# A nanobody against a DUF3316 domain-containing protein

The site posed a problem of mixed chemistry. Its helices and neighboring loops set hydrophobic side chains among acids and bases, so a binder had to cover nonpolar surface without burying unpartnered charges. The target was a DUF3316 domain-containing protein from an uncultured Psychromonas species, possibly just one domain of it. All structures and binding effects were computed, not measured.

Target sequence: MRMTTIKTALIASTMAILSTQAFASNTTTHQATRVVPTADMTSKAAAYDLAFDKLAILKTASPTELNNDLGRVAVNYPNSVELNDGAYITVAEKMNANGNTVYTGLVNVSVTFDMAD

Starting nanobody (VHH): EVQLVESGGGLVQPGGSLRLSCAASGRTFSRYAVGWYRQAPGKGRELVAGIRSDGRTLGYADSVKGRFTISRDNAKNTLYLQMNSLRPEDTAVYYCAFLDLFGSSSSGDDADYWGQGTLVTVSS

The two are predicted to dock like this:
């Protein structure tokens, strides 16, 4: 092999190595939804307030904190977890065994994360 | 790792006052809502009062409104419950707990997340 051919083969091998390296690190992007409950409150307003605070924590969480908080949605790439736009809060009203009305805040979120191919 | 340790309970006569404290370890106390629960003998745990991370109250159980005041000091990682005009029905073990911690089971039932508590006895 001539020196010029070796340089061309090395450049192609470098580009193939970069392409192979990029192909070998391929991931697919997935989404998941989670419903995160609050403690039961004695009023709907308190349930909304607590759910709002819980959502605020998720919005400021690091990717790995977010993954842990949402039940480890991403196993392979926990630092890939991102909170999507469009989170919302609902409140479930229920009667407990003592006949008392209680309210559970429900934080509805979705996340985007990577998985290995 | 986060821990909450209750103190300040004791024996007091009806109409008396007590102040409970809850010392938190760990730097994340200021990020979470916290509350006081109590468990009377033979009864389930009930939420007494809650307070948001920013110090605004989440409300009080009807049985304690106007008599109890929840407060927090985020610089000291401490939660307080001022209990005034105490009644015999306030007799219970009092616990503090995070209200919005992730990965926990439902509040009130998971013994792995409850400390010893602090006993308040209101009796003549």
């Amino acid at each position: 092999m001539r020196m010029t051919t070796i340089k061309t083969a090395l450049i192609a091998s470098t580009m193939a190595i970069l392409s192979t390296q990029a192909f070998a690190s391929n991931t697919t992007t997935h989404q998941a939804t989670r419903v995160v409950p609050t403690a039961d409150m004695t009023s709907k307003a308190a349930a909304y307030d607590l759910a709002f605070d819980k959502l605020a924590i998720l919005k400021t969480a690091s990717p790995t904190e977010l993954n842990n908080d949402l039940g480890r949605v991403a196993v392979n790439y926990p630092n890939s977890v991102e909170l999507n736009d469009g989170a919302y809060i609902t409140v479930a009203e229920k009667m407990n065994a003592n006949g008392n009305t209680v309210y559970t805040g429900l934080v509805n979120v979705s996340v985007t994360f990577d998985m290995a191919d | 790792e986060v821990q909450l340790v209750e103190s300040g309970g004791g024996l007091v006569q009806p109409g008396g006052s007590l102040r409970l404290s809850c010392a938190a370890s760990g730097r994340t106390f200021s990020r979470y809502a916290v509350g006081w629960y109590r468990q009377a003998p033979g009864k389930g745990r009930e939420l007494v009062a809650g307070i948001r991370s920013d110090g605004r109250t989440l409300g009080y159980a009807d049985s304690v409104k106007g008599r109890f005041t929840i407060s927090r000091d985020n610089a000291k990682n401490t939660l307080y419950l001022q209990m005034n005009s105490l009644r015999p029905e306030d007799t219970a073990v009092y616990y503090c707990a995070f209200l919005d911690l992730f990965g926990s089971s439902s509040s009130g039932d998971d013994a792995d997340y409850w400390g010893q508590g602090t006993l308040v006895t209101v009796s003549s």

Residues are numbered sequentially along each chain, not by an antibody scheme. Mutations were always in the binder, and each variant was made from and compared with the baseline, the best design up to that point.

## The helical face and its margins

The first variant combined R52I and L58F in CDR2 with D100Q in CDR3. R52 had formed salt bridges with target D49 and D53, L58 had rested on target A46 and L50, and D100 had lain against target L50 and K54. Predicted affinity fell. The binder repositioned, with I52 against target D53, F58 against M41 and L50, and Q100 hydrogen bonding to the L50 backbone. Losing the arginine's salt bridges was a plausible cost, though no mutation was tested alone.

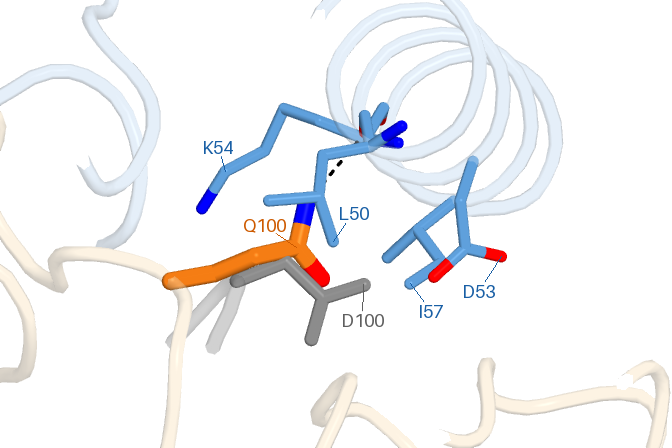
D100Q near target L50, D53, K54 and I57, with the old side chain gray, the new one orange and target residues blue. Each close-up shows one of several predicted models, with close polar atoms joined by dashes; some don't hold up in repeat predictions, and the text doesn't count them.

D110P replaced a CDR3 aspartate that had no stable contact with the target. It was predicted to strengthen binding and entered the baseline. In the adjusted pose, P110 only grazed target A39. So light a contact explained little; proline may have stiffened the loop or helped by removing a charge.

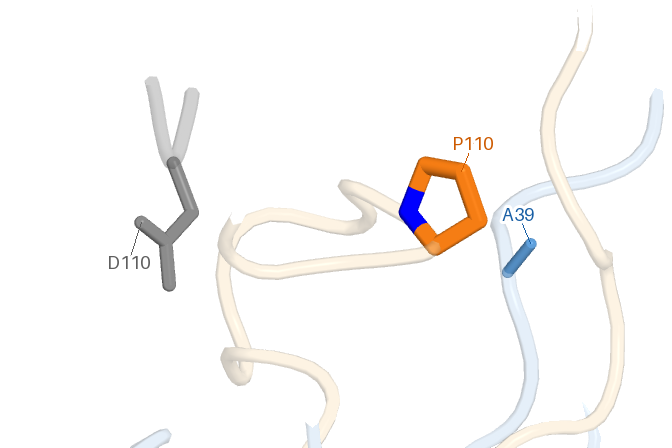
D110P beside target A39, with the old binder superposed on the new pose.

R31N and L58E came next. R31 in CDR1 had brushed target I57 and T60, while L58 had rested on target A46. Predicted affinity fell sharply. The binder moved, N31 made no lasting contact, and E58 reached target M41 but sat close to D49. Repulsion between these acids probably contributed, although R31N may have shared the blame.

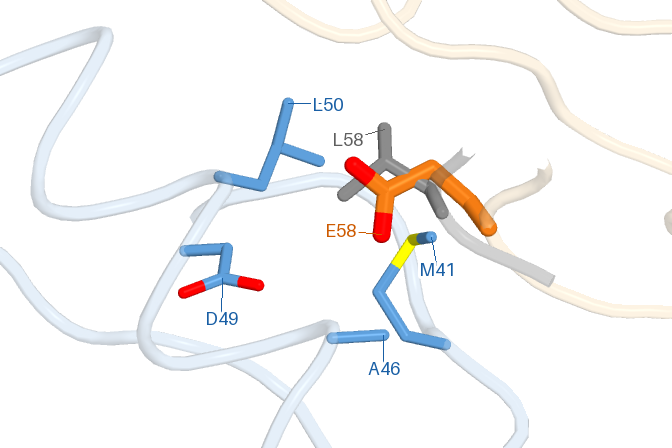
L58E among target M41, A46, D49 and L50.

## Along CDR3

S106G removed a side chain that had lightly touched target K94. Predicted affinity held about level, and the baseline was kept. G106 skimmed target P37 and D69 in an altered pose, suggesting that the serine had contributed little.

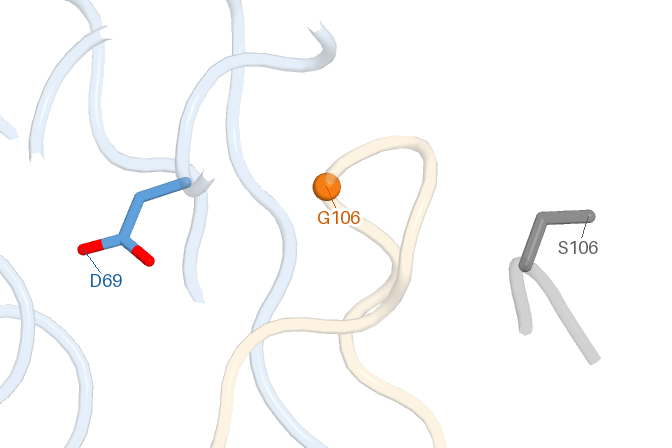
S106G near target D69, with the old binder superposed on the new pose.

S107I and Y113W enlarged two CDR3 residues. S107 had grazed target D40 and K94, and Y113 had made no steady contact. The pair was predicted to weaken binding. I107 found no partner, while W113 made a backbone hydrogen bond with target T4. The binder also picked up target M3 and I6, but its R52 no longer lay against target D49. Contacts near the target's N-terminus apparently did not repay the rearrangement.

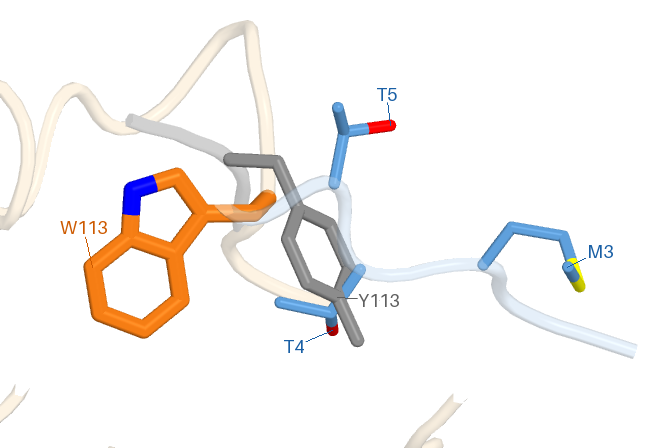
Y113W beside target M3, T4 and T5.

Another variant carried R56P in CDR2 with F102M and Y113S in CDR3. Of the old residues, only F102 had engaged the target, at V36, K54, I57, L58 and D69. There was little change in predicted affinity, and none of these mutations was kept. M102 met target V36, D69 and L70 as the binder resettled, while P56 and S113 remained uninvolved. Despite its broad contacts, the phenylalanine seemed replaceable.

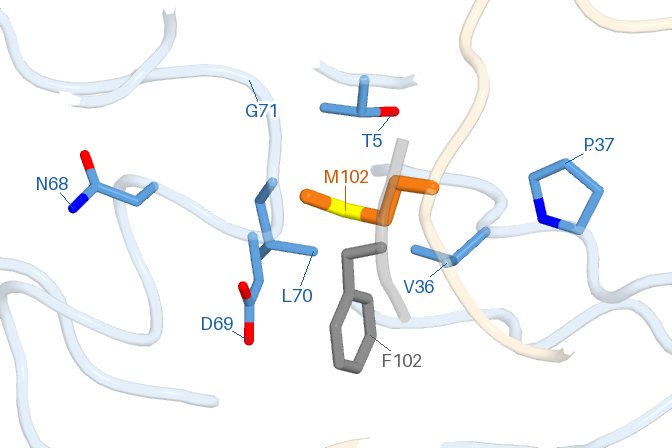
F102M with target T5, V36, P37 and N68 through G71.

D100P was tested alone. The aspartate had lain against target L50 and K54, uncomfortably near the like charge of D53. Predicted affinity dropped steeply. P100 touched target L50, K54 and I57 and made a backbone hydrogen bond with K54, but binder L101 lost its own bond to K54, and F102 left target V36 and K54. Proline's restricted backbone probably distorted this stretch of the loop, outweighing any relief from repulsion.

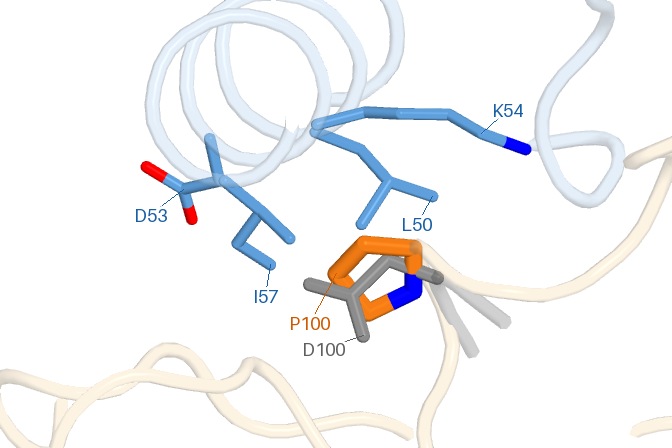
D100P with target L50, D53, K54 and I57.

D100P was then paired with P110D, replacing the aspartate beside target L50 and K54 and the proline that brushed target A39. This variant was predicted to weaken binding greatly. No reliable pose emerged, so its contacts could not be read. The result fitted the separate tests, in which proline had been disfavored at 100 and favored at 110.

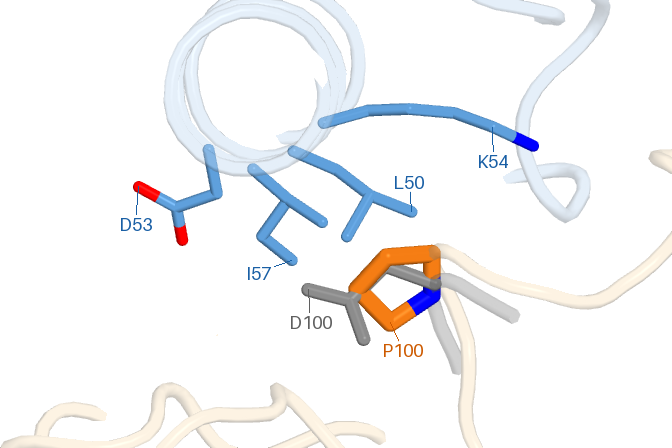
D100P, from the variant also carrying P110D, with target L50, D53, K54 and I57.

S105F put an aromatic ring where serine had made no persistent contact. Predicted affinity was essentially unchanged, so serine stayed. F105 leaned on target G71 in a shifted pose, but covering this bit of loop evidently brought no net benefit.

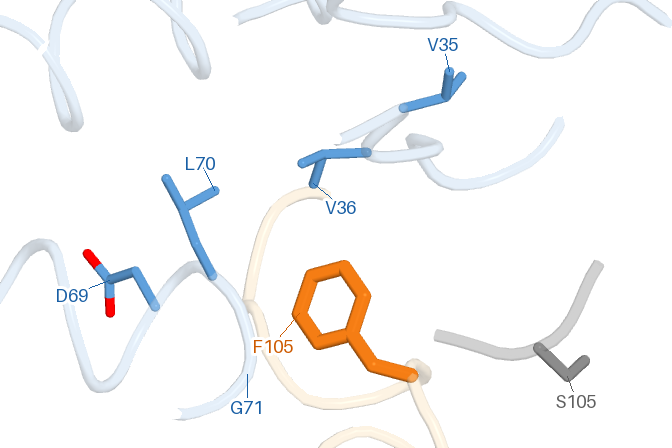
S105F near target V35, V36 and D69 through G71, with the old binder superposed on the new pose.

## The CDR3 segment facing target K54

D100L and L101M changed adjacent residues. D100 had sat against target L50 and K54, near D53, and L101 had made a backbone hydrogen bond with K54. Predicted affinity rose, and both mutations joined the baseline. After the binder adjusted, L100 contacted target L50 and K54 and took over the backbone bond. M101 reached target T38 and A39, while F102 left V36. Leucine plausibly suited the nonpolar surface of L50 and the lysine's aliphatic stem, without repelling D53 or constraining the backbone like proline. Its share could not be separated from methionine's.

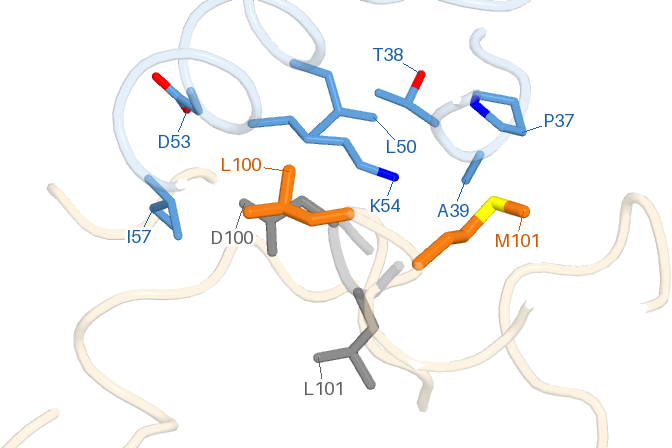
D100L and L101M with target P37, T38, A39, L50, D53, K54 and I57.

M101G, F102D and S106G followed together. M101 had covered target T38 and A39, F102 had touched target K54, I57, L58 and D69, and S106 had lacked a steady partner. The combination was predicted to strengthen binding and became the baseline. G101 took the backbone bond to target K54 from L100, which now reached target T38. D102 only brushed target K54 and D69, and G106 skimmed N68, G71 and R72. Binder G103 and S107 gained backbone hydrogen bonds with target D69 and N68, respectively.

Less bulk and more flexibility may have let the main chain settle against the target. No mutation could be credited individually, and S106G alone had made little difference on an earlier baseline.

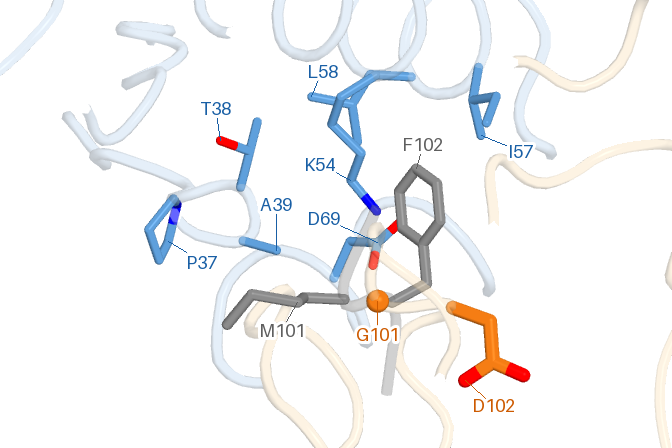
F102D and M101G with target P37, T38, A39, K54, I57, L58 and D69.

R31D, L100R and G101S were introduced next. R31 had grazed target I57 and T60, L100 had nestled among target T38, L50, D53 and K54, and G101 had bonded to K54 through its backbone. A large fall in predicted affinity followed, and the complex could not be modelled with confidence. Arginine might have crowded the leucine's niche and repelled target K54, but the other mutations remained possible causes.

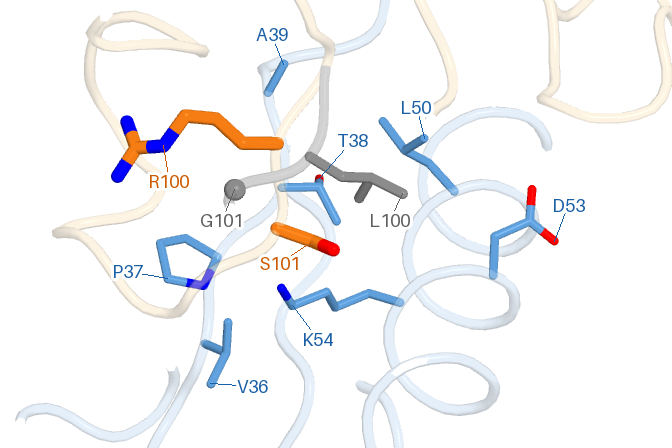
L100R and G101S near target V36 through A39, L50, D53 and K54, with the variant superposed on the baseline pose.

## Contacts around the central patch

Y32W enlarged the CDR1 ring that rested on target I57. The mutation was predicted to weaken binding. W32 still met I57, and binder L99 gained target M41, but S107 lost its backbone bond with target N68 and P110 lost contact with target P37. The larger ring may have disturbed the seating of CDR3.

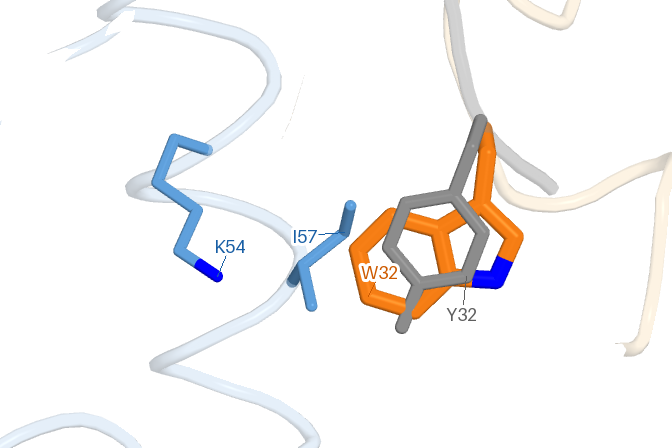
Y32W beside target K54 and I57.

G103P replaced the glycine whose backbone bonded to target D69. Predicted affinity stayed about the same, and glycine was retained. P103 lacked that bond and merely grazed target P37. In the new pose, binder Y32 left target I57, while R31 moved onto it and formed a salt bridge with target E65. Gains and losses may have roughly cancelled.

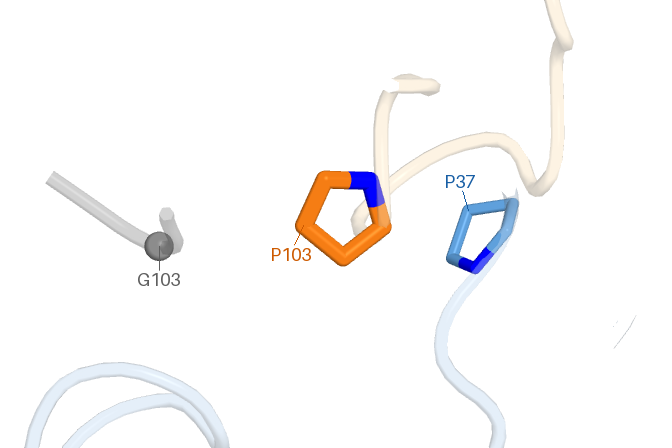
G103P near target P37, with the old binder superposed on the new pose.

L58Y was combined with G103D. Binder L58 had fitted against target M41, A46 and L50, and G103 had bonded to target D69. Predicted affinity fell heavily, with no dependable pose to inspect. Tyrosine may have been too large for the hydrophobic patch, or the new aspartate may have repelled D69.

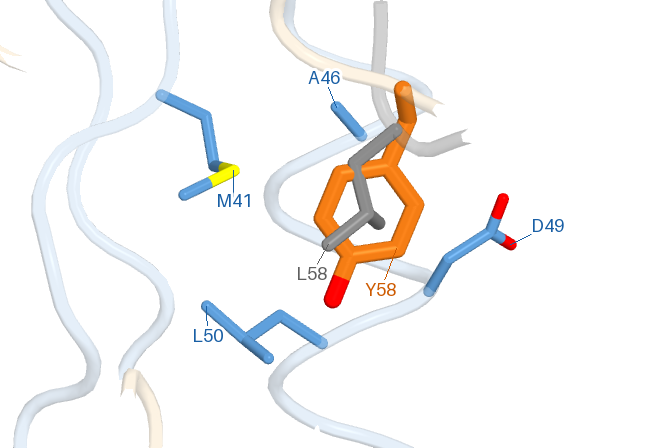
L58Y with target M41, A46, D49 and L50.

L99N and S105R made CDR3 more polar. L99 had lain against target A39 and L50 and shared a main-chain hydrogen bond with A39, while S105 had brushed target R72. Together they were predicted to weaken binding. The binder moved, leaving N99 in faint contact with target K54 and R105 without a partner. Binder L58 also lost target A46, and L100 lost T38. Removing leucine's hydrophobic contacts was a likely cost, though arginine near target R72 could also have hurt.

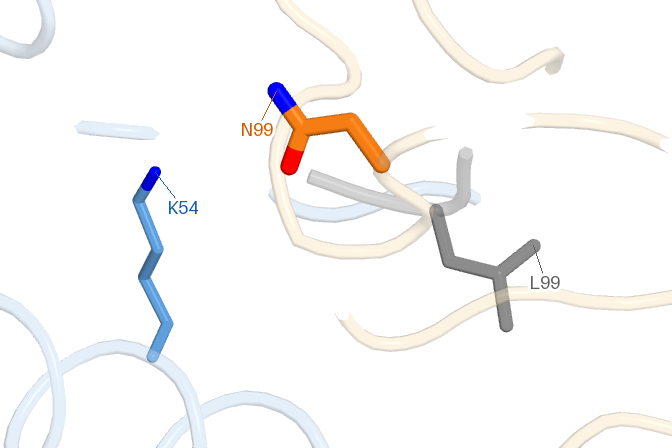
L99N near target K54, with the old binder superposed on the new pose.

## The assembled interface

The best design carried D100L, L101G, F102D, S106G and D110P, all in CDR3. Its predicted affinity was far above that of the starting nanobody, and its interface was modelled with confidence.

Final sequence: EVQLVESGGGLVQPGGSLRLSCAASGRTFSRYAVGWYRQAPGKGRELVAGIRSDGRTLGYADSVKGRFTISRDNAKNTLYLQMNSLRPEDTAVYYCAFLLGDGSSGSGDPADYWGQGTLVTVSS

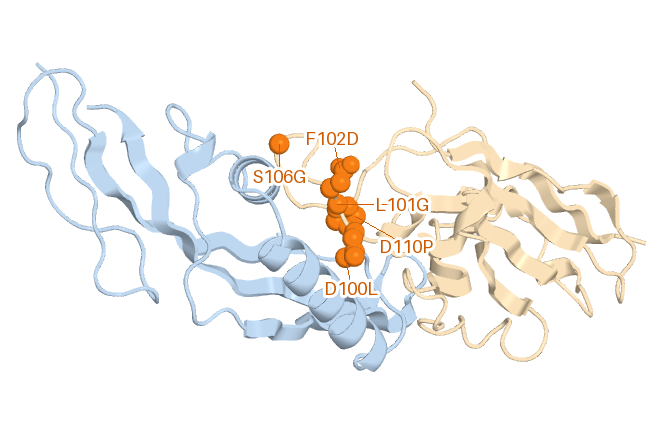
The final complex, with the target pale blue, the binder pale orange and side chains that differ from the start as orange spheres.

## What the predictions favored at this site

The predictions favored aliphatic side chains around target L50. Binder L58 covered it along with M41 and A46, L99 along with A39, and L100 along with T38, D53 and K54. Framework L47 added contact with target M41. Nearby, the acidic target pair D49 and D53 suited a basic partner, binder R52. Much of this evidence came from combined mutations.

Elsewhere, CDR3 relied largely on its backbone, with G101 bonding to target K54, S107 to N68, and G103 and G108 to D69. Small residues suited this stretch, although G103 was replaceable. Proline was favored at binder position 110, over target P37 through A39, and tyrosine outdid tryptophan at 32, against target I57.

The clearest things to avoid were proline at 100 and tryptophan at 32. Variants with an acid or aromatic ring at 58, isoleucine at 52, asparagine at 99, or glutamine or arginine at 100 also had lower predicted affinity, always alongside other mutations. Extra contact alone, as with phenylalanine at 105, did not ensure a predicted gain.